# A nanobody against YmgB/AriR, one mutation at a time

The target is the biofilm and acid-resistance regulator YmgB/AriR from Erwiniaceae (possibly one domain of it).

Target sequence: MQEQQTNTAAEIEAYLMASVKNMDDESMVIGEIIAELTAREGMVSNKKIIMQLLERLETEHDVVMLDVYRNALEIVVHRTPDDLVK

Starting nanobody: QVQLVESGGGSVQAGGSLRLSCAASGTLNKYAILGWFRQAPGKEREGVAALYKPSGSTYYADSVKGRFTVSLDNAKNTVYLQMNSLKPEDTALYYCAAIQLSFSSSGSLSAEGYWGQGTQVTVSA

Backbone model:
Amino acid sequence: MQEQQTNTAAEIEAYLMASVKNMDDESMVIGEIIAELTAREGMVSNKKIIMQLLERLETEHDVVMLDVYRNALEIVVHRTPDDLVK
Amino acid sequence: QVQLVESGGGSVQAGGSLRLSCAASGTLNKYAILGWFRQAPGKEREGVAALYKPSGSTYYADSVKGRFTVSLDNAKNTVYLQMNSLKPEDTALYYCAAIQLSFSSSGSLSAEGYWGQGTQVTVSA
Repeated sequence: MQEQQTNTAAEIEAYLMASVKNMDDESMVIGEIIAELTAREGMVSNKKIIMQLLERLETEHDVVMLDVYRNALEIVVHRTPDDLVK
Repeated sequence: QVQLVESGGGSVQAGGSLRLSCAASGTLNKYAILGWFRQAPGKEREGVAALYKPSGSTYYADSVKGRFTVSLDNAKNTVYLQMNSLKPEDTALYYCAAIQLSFSSSGSLSAEGYWGQGTQVTVSA
């Protein structure tokens, strides 16, 4: 983590890179879903991400993975008000 | 901000192969998703392939699965699309994209794409 407040592009980028290196399972799953939607549909929305997570919840039997998908769903619903606009 | 330049397009007969290259100026470190898109005349732009860098996983549109392969050469800072068994339906302008995932100050997740100018692929019957 950075120890000081800064707004230089390089220091902001280093903070984001450190966050990526410490990715949890939920963030990995969300990113994989976004990549798949990008390739298959050419677009991504919160609704589509939520639909993919719901499908995984419906078909997954591993308790650990079910917990990961539930937590990922909570992140998408609470952190992104539906605006994945480019 | 990264700049992307596609190359490797051209004309080929059906059944042939082409390899597209997408050279990046600047680091690709902050772009979690690297992808290829295409747009044929009179049609909407569609996705072709994507690579999720943190996992190395690759994803493909159903129409190209098994024929196209996306890859990244980190040393050359270049994304590739290997296209085999080409069909006339693959004729399109092909774009490379680098997609940054980020959180806003309000906590929102956003995805921003940076695109090249495209390279033309034409497949004759």

All structures and outcomes here are computed, not measured: the effects are what a structure prediction model expects, and real binding may differ. Residues are counted sequentially along each chain, not by an antibody numbering scheme.

## CDR2 and CDR3 over the target's helices

The first variant changes proline 54 to phenylalanine, in CDR2. It is strongly disfavored by the calculation, so the working design stays as it is. Pro54 packs against the target's Met23 and Met28. With phenylalanine the model settles on no reliable placement, so the new contacts can't be read. A likely reason is size: the ring is much bulkier than the compact proline it replaces.

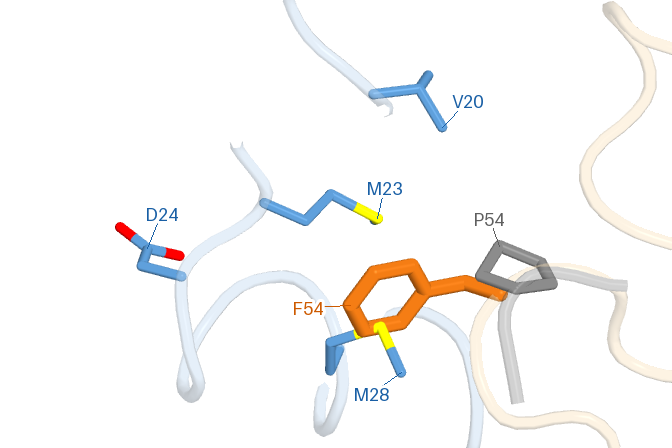
Proline 54 to phenylalanine, with the old side chain in gray, the new one in orange and the target's Val20, Met23, Asp24 and Met28 in blue, laid onto the earlier design's pose. Here and below, any dashes link polar atoms that lie close in one sampled model; the text counts only contacts that most of the models share.

Next, phenylalanine 103 to leucine, in CDR3. Predicted affinity falls, and the mutation is not kept. Phe103 has no lasting contact with the target in the working design, and the leucine variant has no dependable pose to compare it with. The contacts therefore don't explain this result.

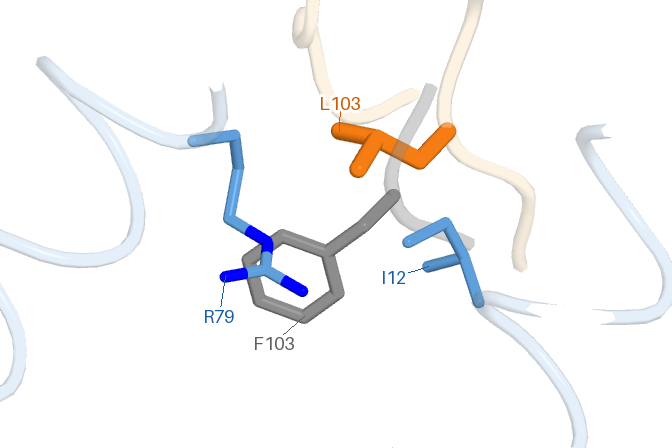
Phenylalanine 103 to leucine, shown with the target's Ile12 and Arg79.

Tyrosine 52 to leucine returns to CDR2. This mutation is expected to reduce affinity, and Tyr52 stays. The tyrosine lies across a stretch of the target's helices, packing on Met28, Gly31, Glu32 and Ala35. No trustworthy pose emerges for the leucine version. Leucine is greasy too, but it is smaller and has no aromatic ring, so it probably covers that surface less well.

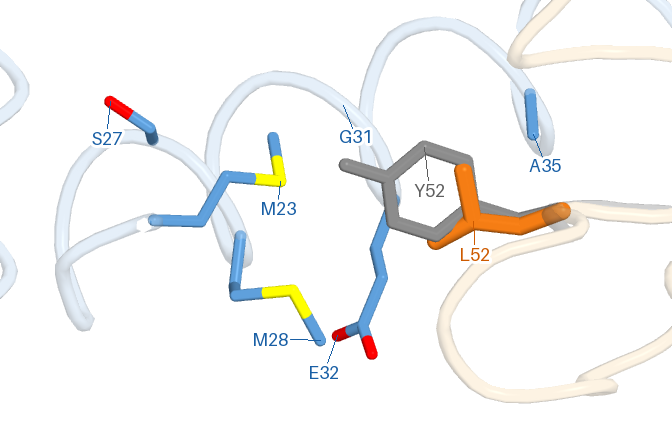
Tyrosine 52 to leucine, laid onto the earlier design's pose, with the target's Met23, Ser27, Met28, Gly31, Glu32 and Ala35.

## CDR1 and the centre of CDR2

Lysine 30 to glutamate reverses a charge in CDR1. The calculation sees essentially no difference, and the working design keeps its lysine. Lys30 packs on the target's Glu13; Glu30 holds no steady contact, which makes sense for two negative charges. Elsewhere the side chain of Tyr52 gains a hydrogen bond to the backbone of the target's Ser27, and Phe103 now packs on its Ile75. Those gains may offset the lost contact.

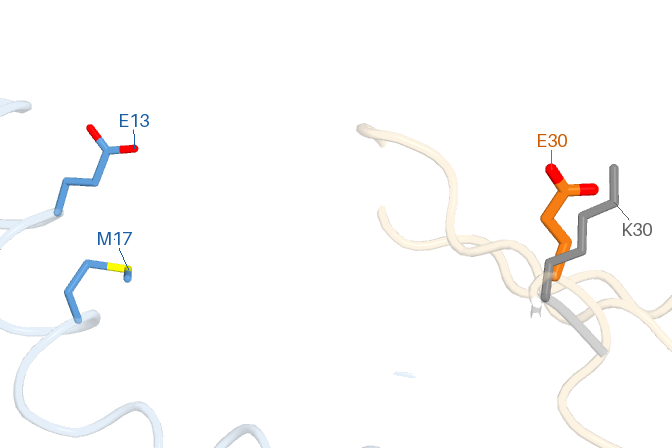
Lysine 30 to glutamate, shown with the target's Glu13 and Met17.

Tyrosine 52 to isoleucine tests the centre of CDR2 again. The modelled interface deteriorates badly, and the mutation is dropped. The contacts at stake are the same four, with the target's Met28, Gly31, Glu32 and Ala35, and again the model can't place the variant with any certainty. Like leucine, isoleucine offers a smaller, non-aromatic side chain, though the contacts don't say why it fares worse than leucine.

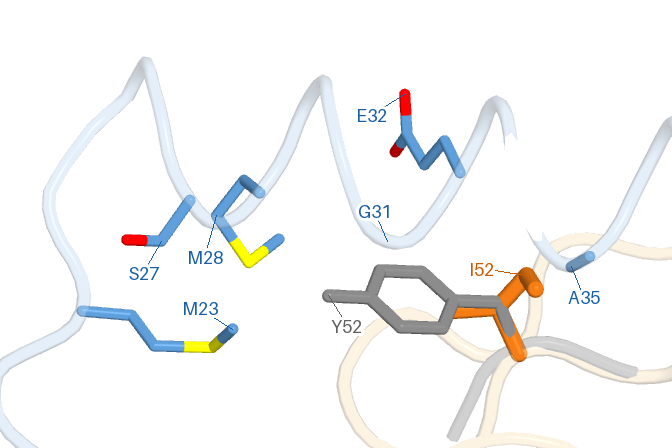
Tyrosine 52 to isoleucine, laid onto the earlier design's pose, with the target's Met23, Ser27, Met28, Gly31, Glu32 and Ala35.

The next variant carries two mutations: tyrosine 59 to isoleucine in CDR2 and serine 108 to phenylalanine in CDR3. Together they are expected to hurt, and neither is carried forward. Tyr59 packs on the target's Ala35 and Glu36, while Ser108 only grazes its Arg79. The new pose is too uncertain to read. Losing the aromatic ring at 59 may matter, but this pair can't show which mutation is responsible.

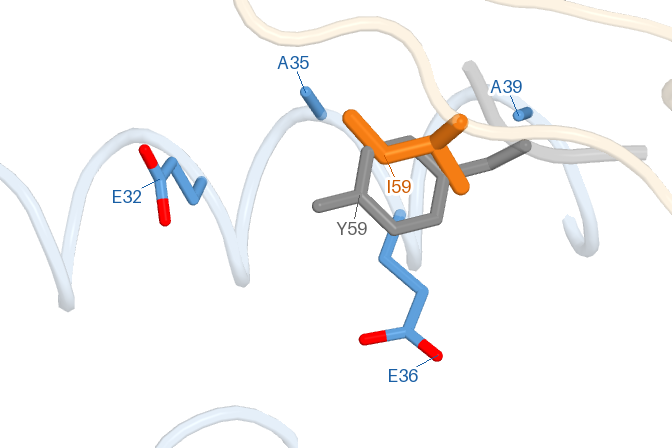
Tyrosine 59 to isoleucine, from the double variant, shown with the target's Glu32, Ala35, Glu36 and Ala39.

Isoleucine 33 to valine is a small trim in CDR1. Predicted affinity drops, and Ile33 remains. It packs on the target's Ile34 and Ala35, a greasy patch. The valine variant gives no pose worth interpreting, but valine is one carbon smaller and would be expected to fill that patch less fully.

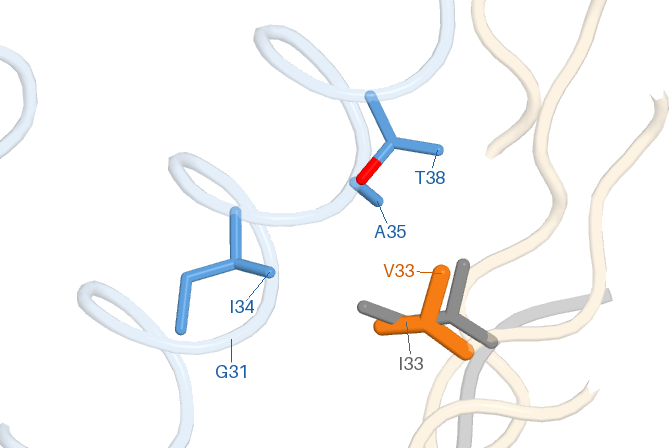
Isoleucine 33 to valine, shown with the target's Gly31, Ile34, Ala35 and Thr38.

Tyrosine 52 to proline is another change at the centre of CDR2. It is heavily disfavored by the calculation, and the tyrosine is retained. The model finds no convincing arrangement for the variant. Proline is small and has no aromatic ring, so it is a poor substitute for a side chain that spans Met28, Gly31, Glu32 and Ala35 of the target.

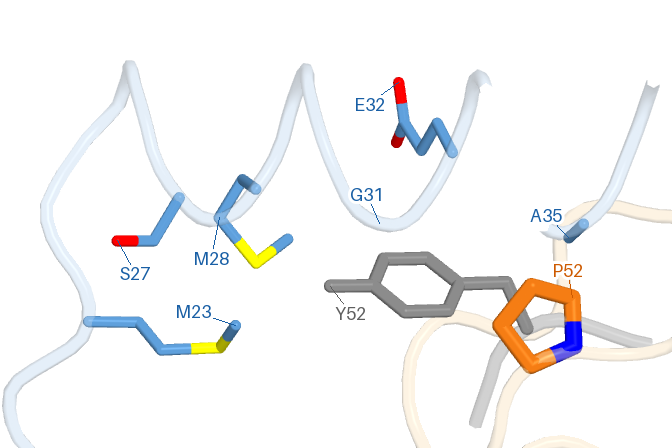
Tyrosine 52 to proline, laid onto the earlier design's pose, with the target's Met23, Ser27, Met28, Gly31, Glu32 and Ala35.

## The far stretch of CDR3

Serine 108 to tyrosine puts a large aromatic side chain in CDR3. Predicted affinity stays about level, so the working design is left alone. Ser108 brushes the target's Arg79; Tyr108 makes no steady contact, and the binder shifts slightly on the target. The added bulk seems to find nothing to hold, which fits the flat result.

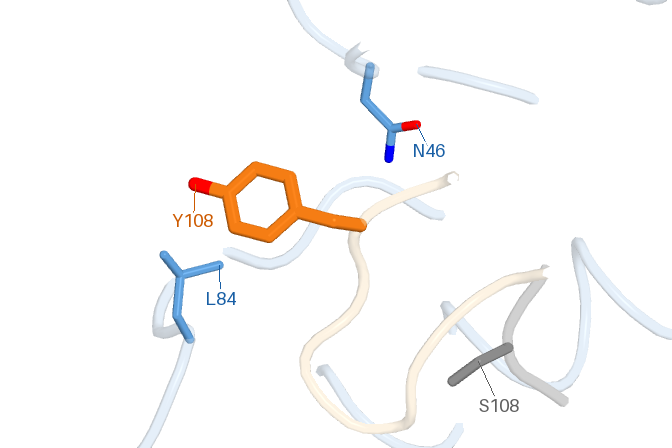
Serine 108 to tyrosine, with the old binder laid onto the new pose and the target's Asn46 and Leu84 drawn.

Glycine 113 to valine lies further along CDR3. This mutation is expected to enhance affinity, and the variant becomes the working design. Neither Gly113 nor Val113 has a steady contact with the target, so the contacts offer no explanation for the gain.

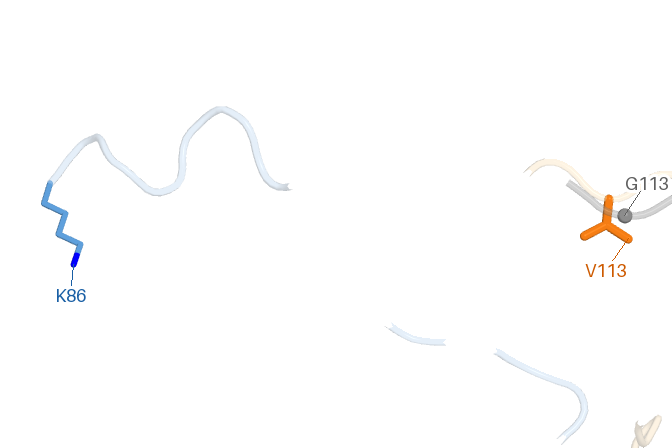
Glycine 113 to valine, shown with the target's Lys86.

Now two mutations are made together on top of Val113: isoleucine 33 to valine in CDR1 and leucine 109 to tyrosine in CDR3. The modelled interface improves, and both are carried forward. Leu109 only skims the target's Ile30, Ile34, Ile49 and Arg79. Tyr109 hydrogen-bonds to Asn46, packs on Val76, Arg79 and Leu84, and makes a backbone hydrogen bond to Arg79.

Val33 still packs on the target's Ala35 but loses Ile34. Ser57 and Tyr59 of the binder each gain a hydrogen bond to the target's Glu32, Val113 now packs on Val85, and Pro54 loses Met23. Tyrosine's mix of ring and polar group suits this mixed surface, a plausible source of the gain. Still, the pair doesn't divide the credit, and valine 33 alone scored poorly in the earlier design.

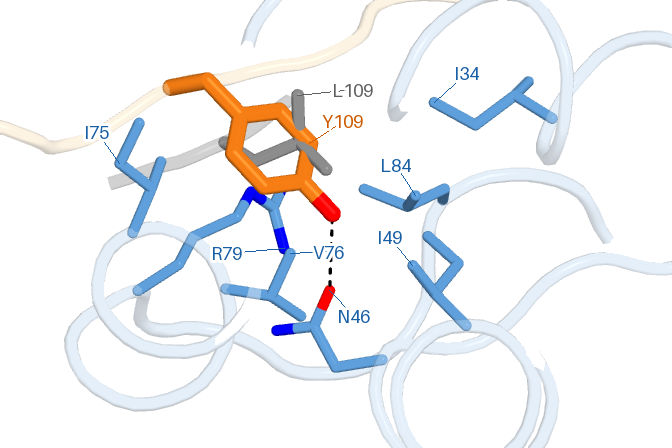
Leucine 109 to tyrosine, from the double variant, shown with the target's Ile34, Asn46, Ile49, Ile75, Val76, Arg79 and Leu84.

## Around the target's Glu32, and Tyr109 again

Serine 55 to glutamate brings a negative charge into CDR2. It is expected to reduce affinity sharply, and Ser55 stays. The serine hydrogen-bonds to the target's Glu32. Glu55 packs on Met28 instead and sits close to Glu32 with the same charge, while Ser57 loses its own hydrogen bond to Glu32. Tyr52 picks up a hydrogen bond to the backbone of Met28 and packing on Ala35, but repulsion between the two acids probably outweighs this.

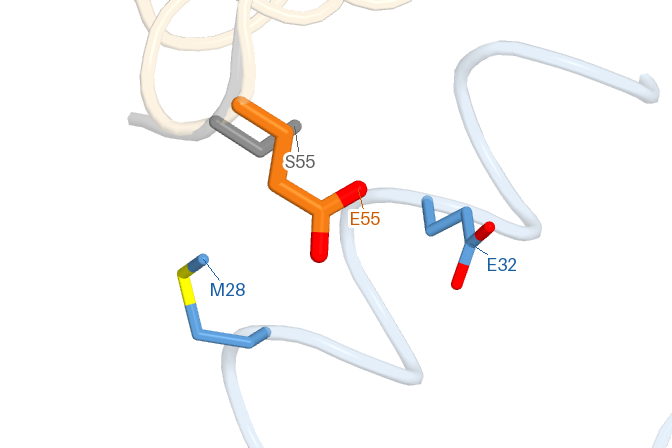
Serine 55 to glutamate, shown with the target's Met28 and Glu32.

Tyrosine 109 to leucine restores the earlier residue while Val33 and Val113 remain. Predicted affinity falls steeply, and Tyr109 is kept. Leu109 retains packing on the target's Arg79 and the backbone hydrogen bond to it, but loses Asn46, Val76 and Leu84. The hydrogen bonds from Ser57 and Tyr59 to Glu32 also go, as does the packing of Phe103 on Ser27. Leucine's side chain cannot hydrogen-bond, which fits the loss of Asn46. In this background, then, tyrosine is clearly the favored residue of the two.

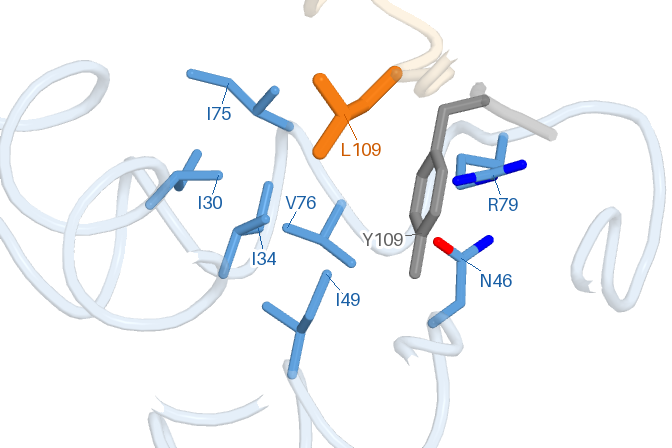
Tyrosine 109 to leucine, shown with the target's Ile30, Ile34, Asn46, Ile49, Ile75, Val76 and Arg79.

Tyrosine 59 to tryptophan enlarges an aromatic residue in CDR2. The calculation disfavors it by a wide margin, so the working design doesn't change. Tyr59 hydrogen-bonds to the target's Glu32 and packs on Ala35 and Glu36. Trp59 keeps the packing and extends it to Ala39 and Arg40, but the hydrogen bond is gone and the binder adopts a different pose. The larger side chain may gain its extra contacts only by displacing the rest of the interface.

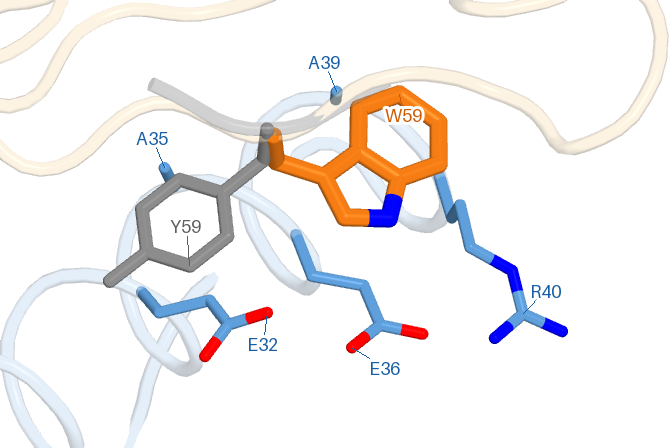
Tyrosine 59 to tryptophan, with the old binder laid onto the new pose and the target's Glu32, Ala35, Glu36, Ala39 and Arg40 drawn.

## CDR1 and the tip of CDR3

Lysine 30 to arginine keeps the positive charge in CDR1. Predicted affinity rises, and Arg30 joins the working design. Lys30 has no steady contact in this background, whereas Arg30 forms a salt bridge with the target's Asp24. Nearby, Tyr31 now packs on Ser27 and Val33 regains Ile34; in CDR3, Ile99 packs on Val85.

There are losses too: the hydrogen bond from Tyr59 to Glu32, the backbone hydrogen bond from Tyr109 to Arg79, and the packing of Val113 on Val85. The new pairing of opposite charges is the likeliest reason for the net gain.

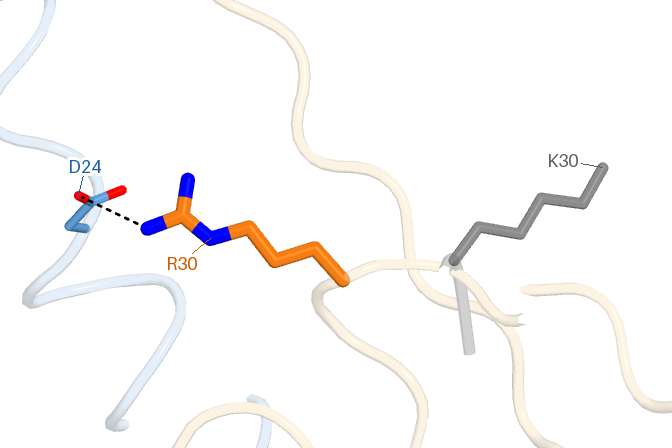
Lysine 30 to arginine, with the old binder laid onto the new pose and the target's Asp24 drawn.

Alanine 32 to serine is a small polar change in CDR1. It is expected to hurt, and Ala32 is retained. Neither residue has a steady contact with the target, so any effect must be indirect. Tyr59 regains its hydrogen bond to Glu32 and Tyr109 its backbone hydrogen bond to Arg79. Against that, Tyr31 loses Ser27, Val33 loses Ile34 and Pro54 loses Met28. The lost packing fits the outcome, but the contacts don't show why serine would cause it.

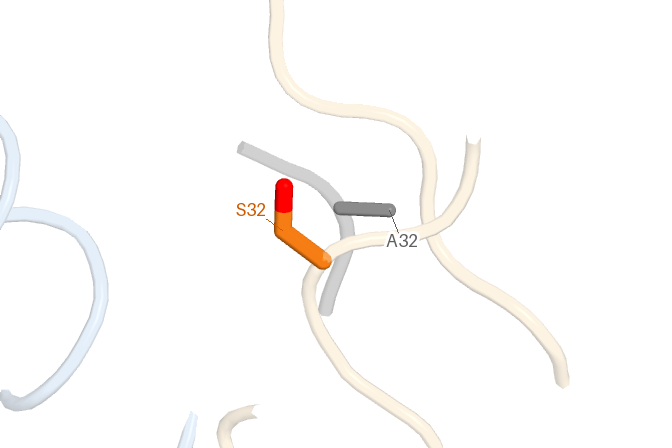
Alanine 32 to serine, where no target residue is close enough to be drawn.

Serine 108 to methionine puts a long, greasy side chain in CDR3. The modelled interface deteriorates severely, and the serine stays. Ser108 just brushes the target's Ile75, while Met108 packs on His78 and Arg79, and Tyr109 regains its backbone hydrogen bond to Arg79. Yet Tyr31 loses Ser27, Val33 loses Ile34 and Phe37 loses Val85. The bulkier side chain may win local contact at the expense of packing elsewhere.

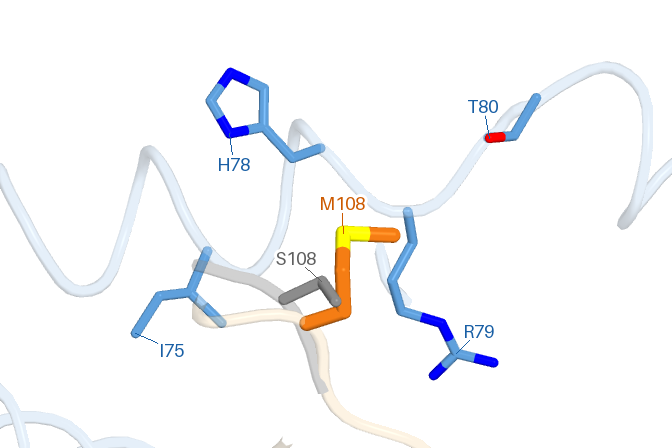
Serine 108 to methionine, shown with the target's Ile75, His78, Arg79 and Thr80.

## The resulting design

The best design by prediction combines lysine 30 to arginine, isoleucine 33 to valine, leucine 109 to tyrosine and glycine 113 to valine. Its predicted affinity is far better than the starting design's, and its modelled interface is confident.

Final design: QVQLVESGGGSVQAGGSLRLSCAASGTLNRYAVLGWFRQAPGKEREGVAALYKPSGSTYYADSVKGRFTVSLDNAKNTVYLQMNSLKPEDTALYYCAAIQLSFSSSGSYSAEVYWGQGTQVTVSA

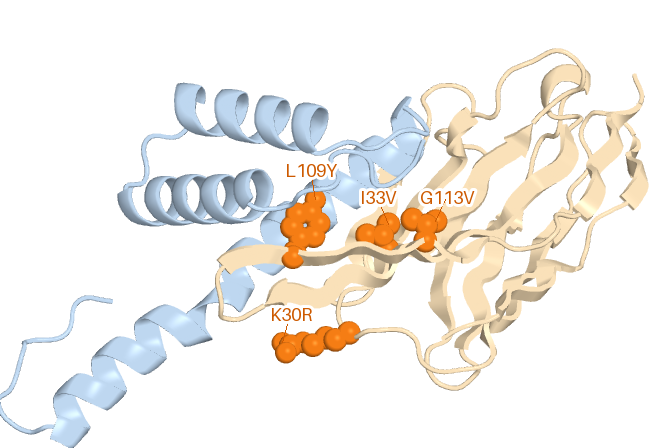
The whole final complex, with the target in pale blue, the binder in pale orange and the side chains that differ from the start as orange spheres.

## What this target wants from a binder

The predictions favor a broad aromatic residue at the centre of CDR2. Tyr52 covers Met28, Gly31 and Glu32 of the target, and leucine, isoleucine and proline all do worse there. Beside it, compact Pro54 suits Met28, and phenylalanine is strongly disfavored.

Around the target's Glu32, small polar residues fit: Ser55 and Ser57 both hydrogen-bond to it in the final model. An acid at 55 is best avoided; Ser57 was never varied. Tyr59 packs on Ala35 and Glu36, and tryptophan is too disruptive there. Isoleucine also looks poor, but it was tried only alongside a change at 108.

In CDR1, a positive charge that reaches Asp24 is favored. Arginine does this at position 30, where lysine shows no such contact. Position 33 wants a greasy side chain against Ile34 and Ala35. Valine is acceptable in the final design, though on its own it lowered predicted affinity in the starting one. Ala32 is better left small and nonpolar.

In CDR3, Tyr109 is the clearest asset, combining a hydrogen bond to Asn46 with packing on Ile75, Val76, Arg79 and Leu84. Leucine there costs a great deal. Phe103 is preferred to leucine, for reasons the contacts leave open, and valine at 113 helps without a visible cause. At 108, serine is the safe choice: tyrosine brings no gain and methionine is strongly disfavored.

The broader lesson is that added bulk or extra local contacts don't guarantee a better prediction. What the model favors is a side chain that matches its patch in charge, size and polarity while leaving the neighbouring contacts in place.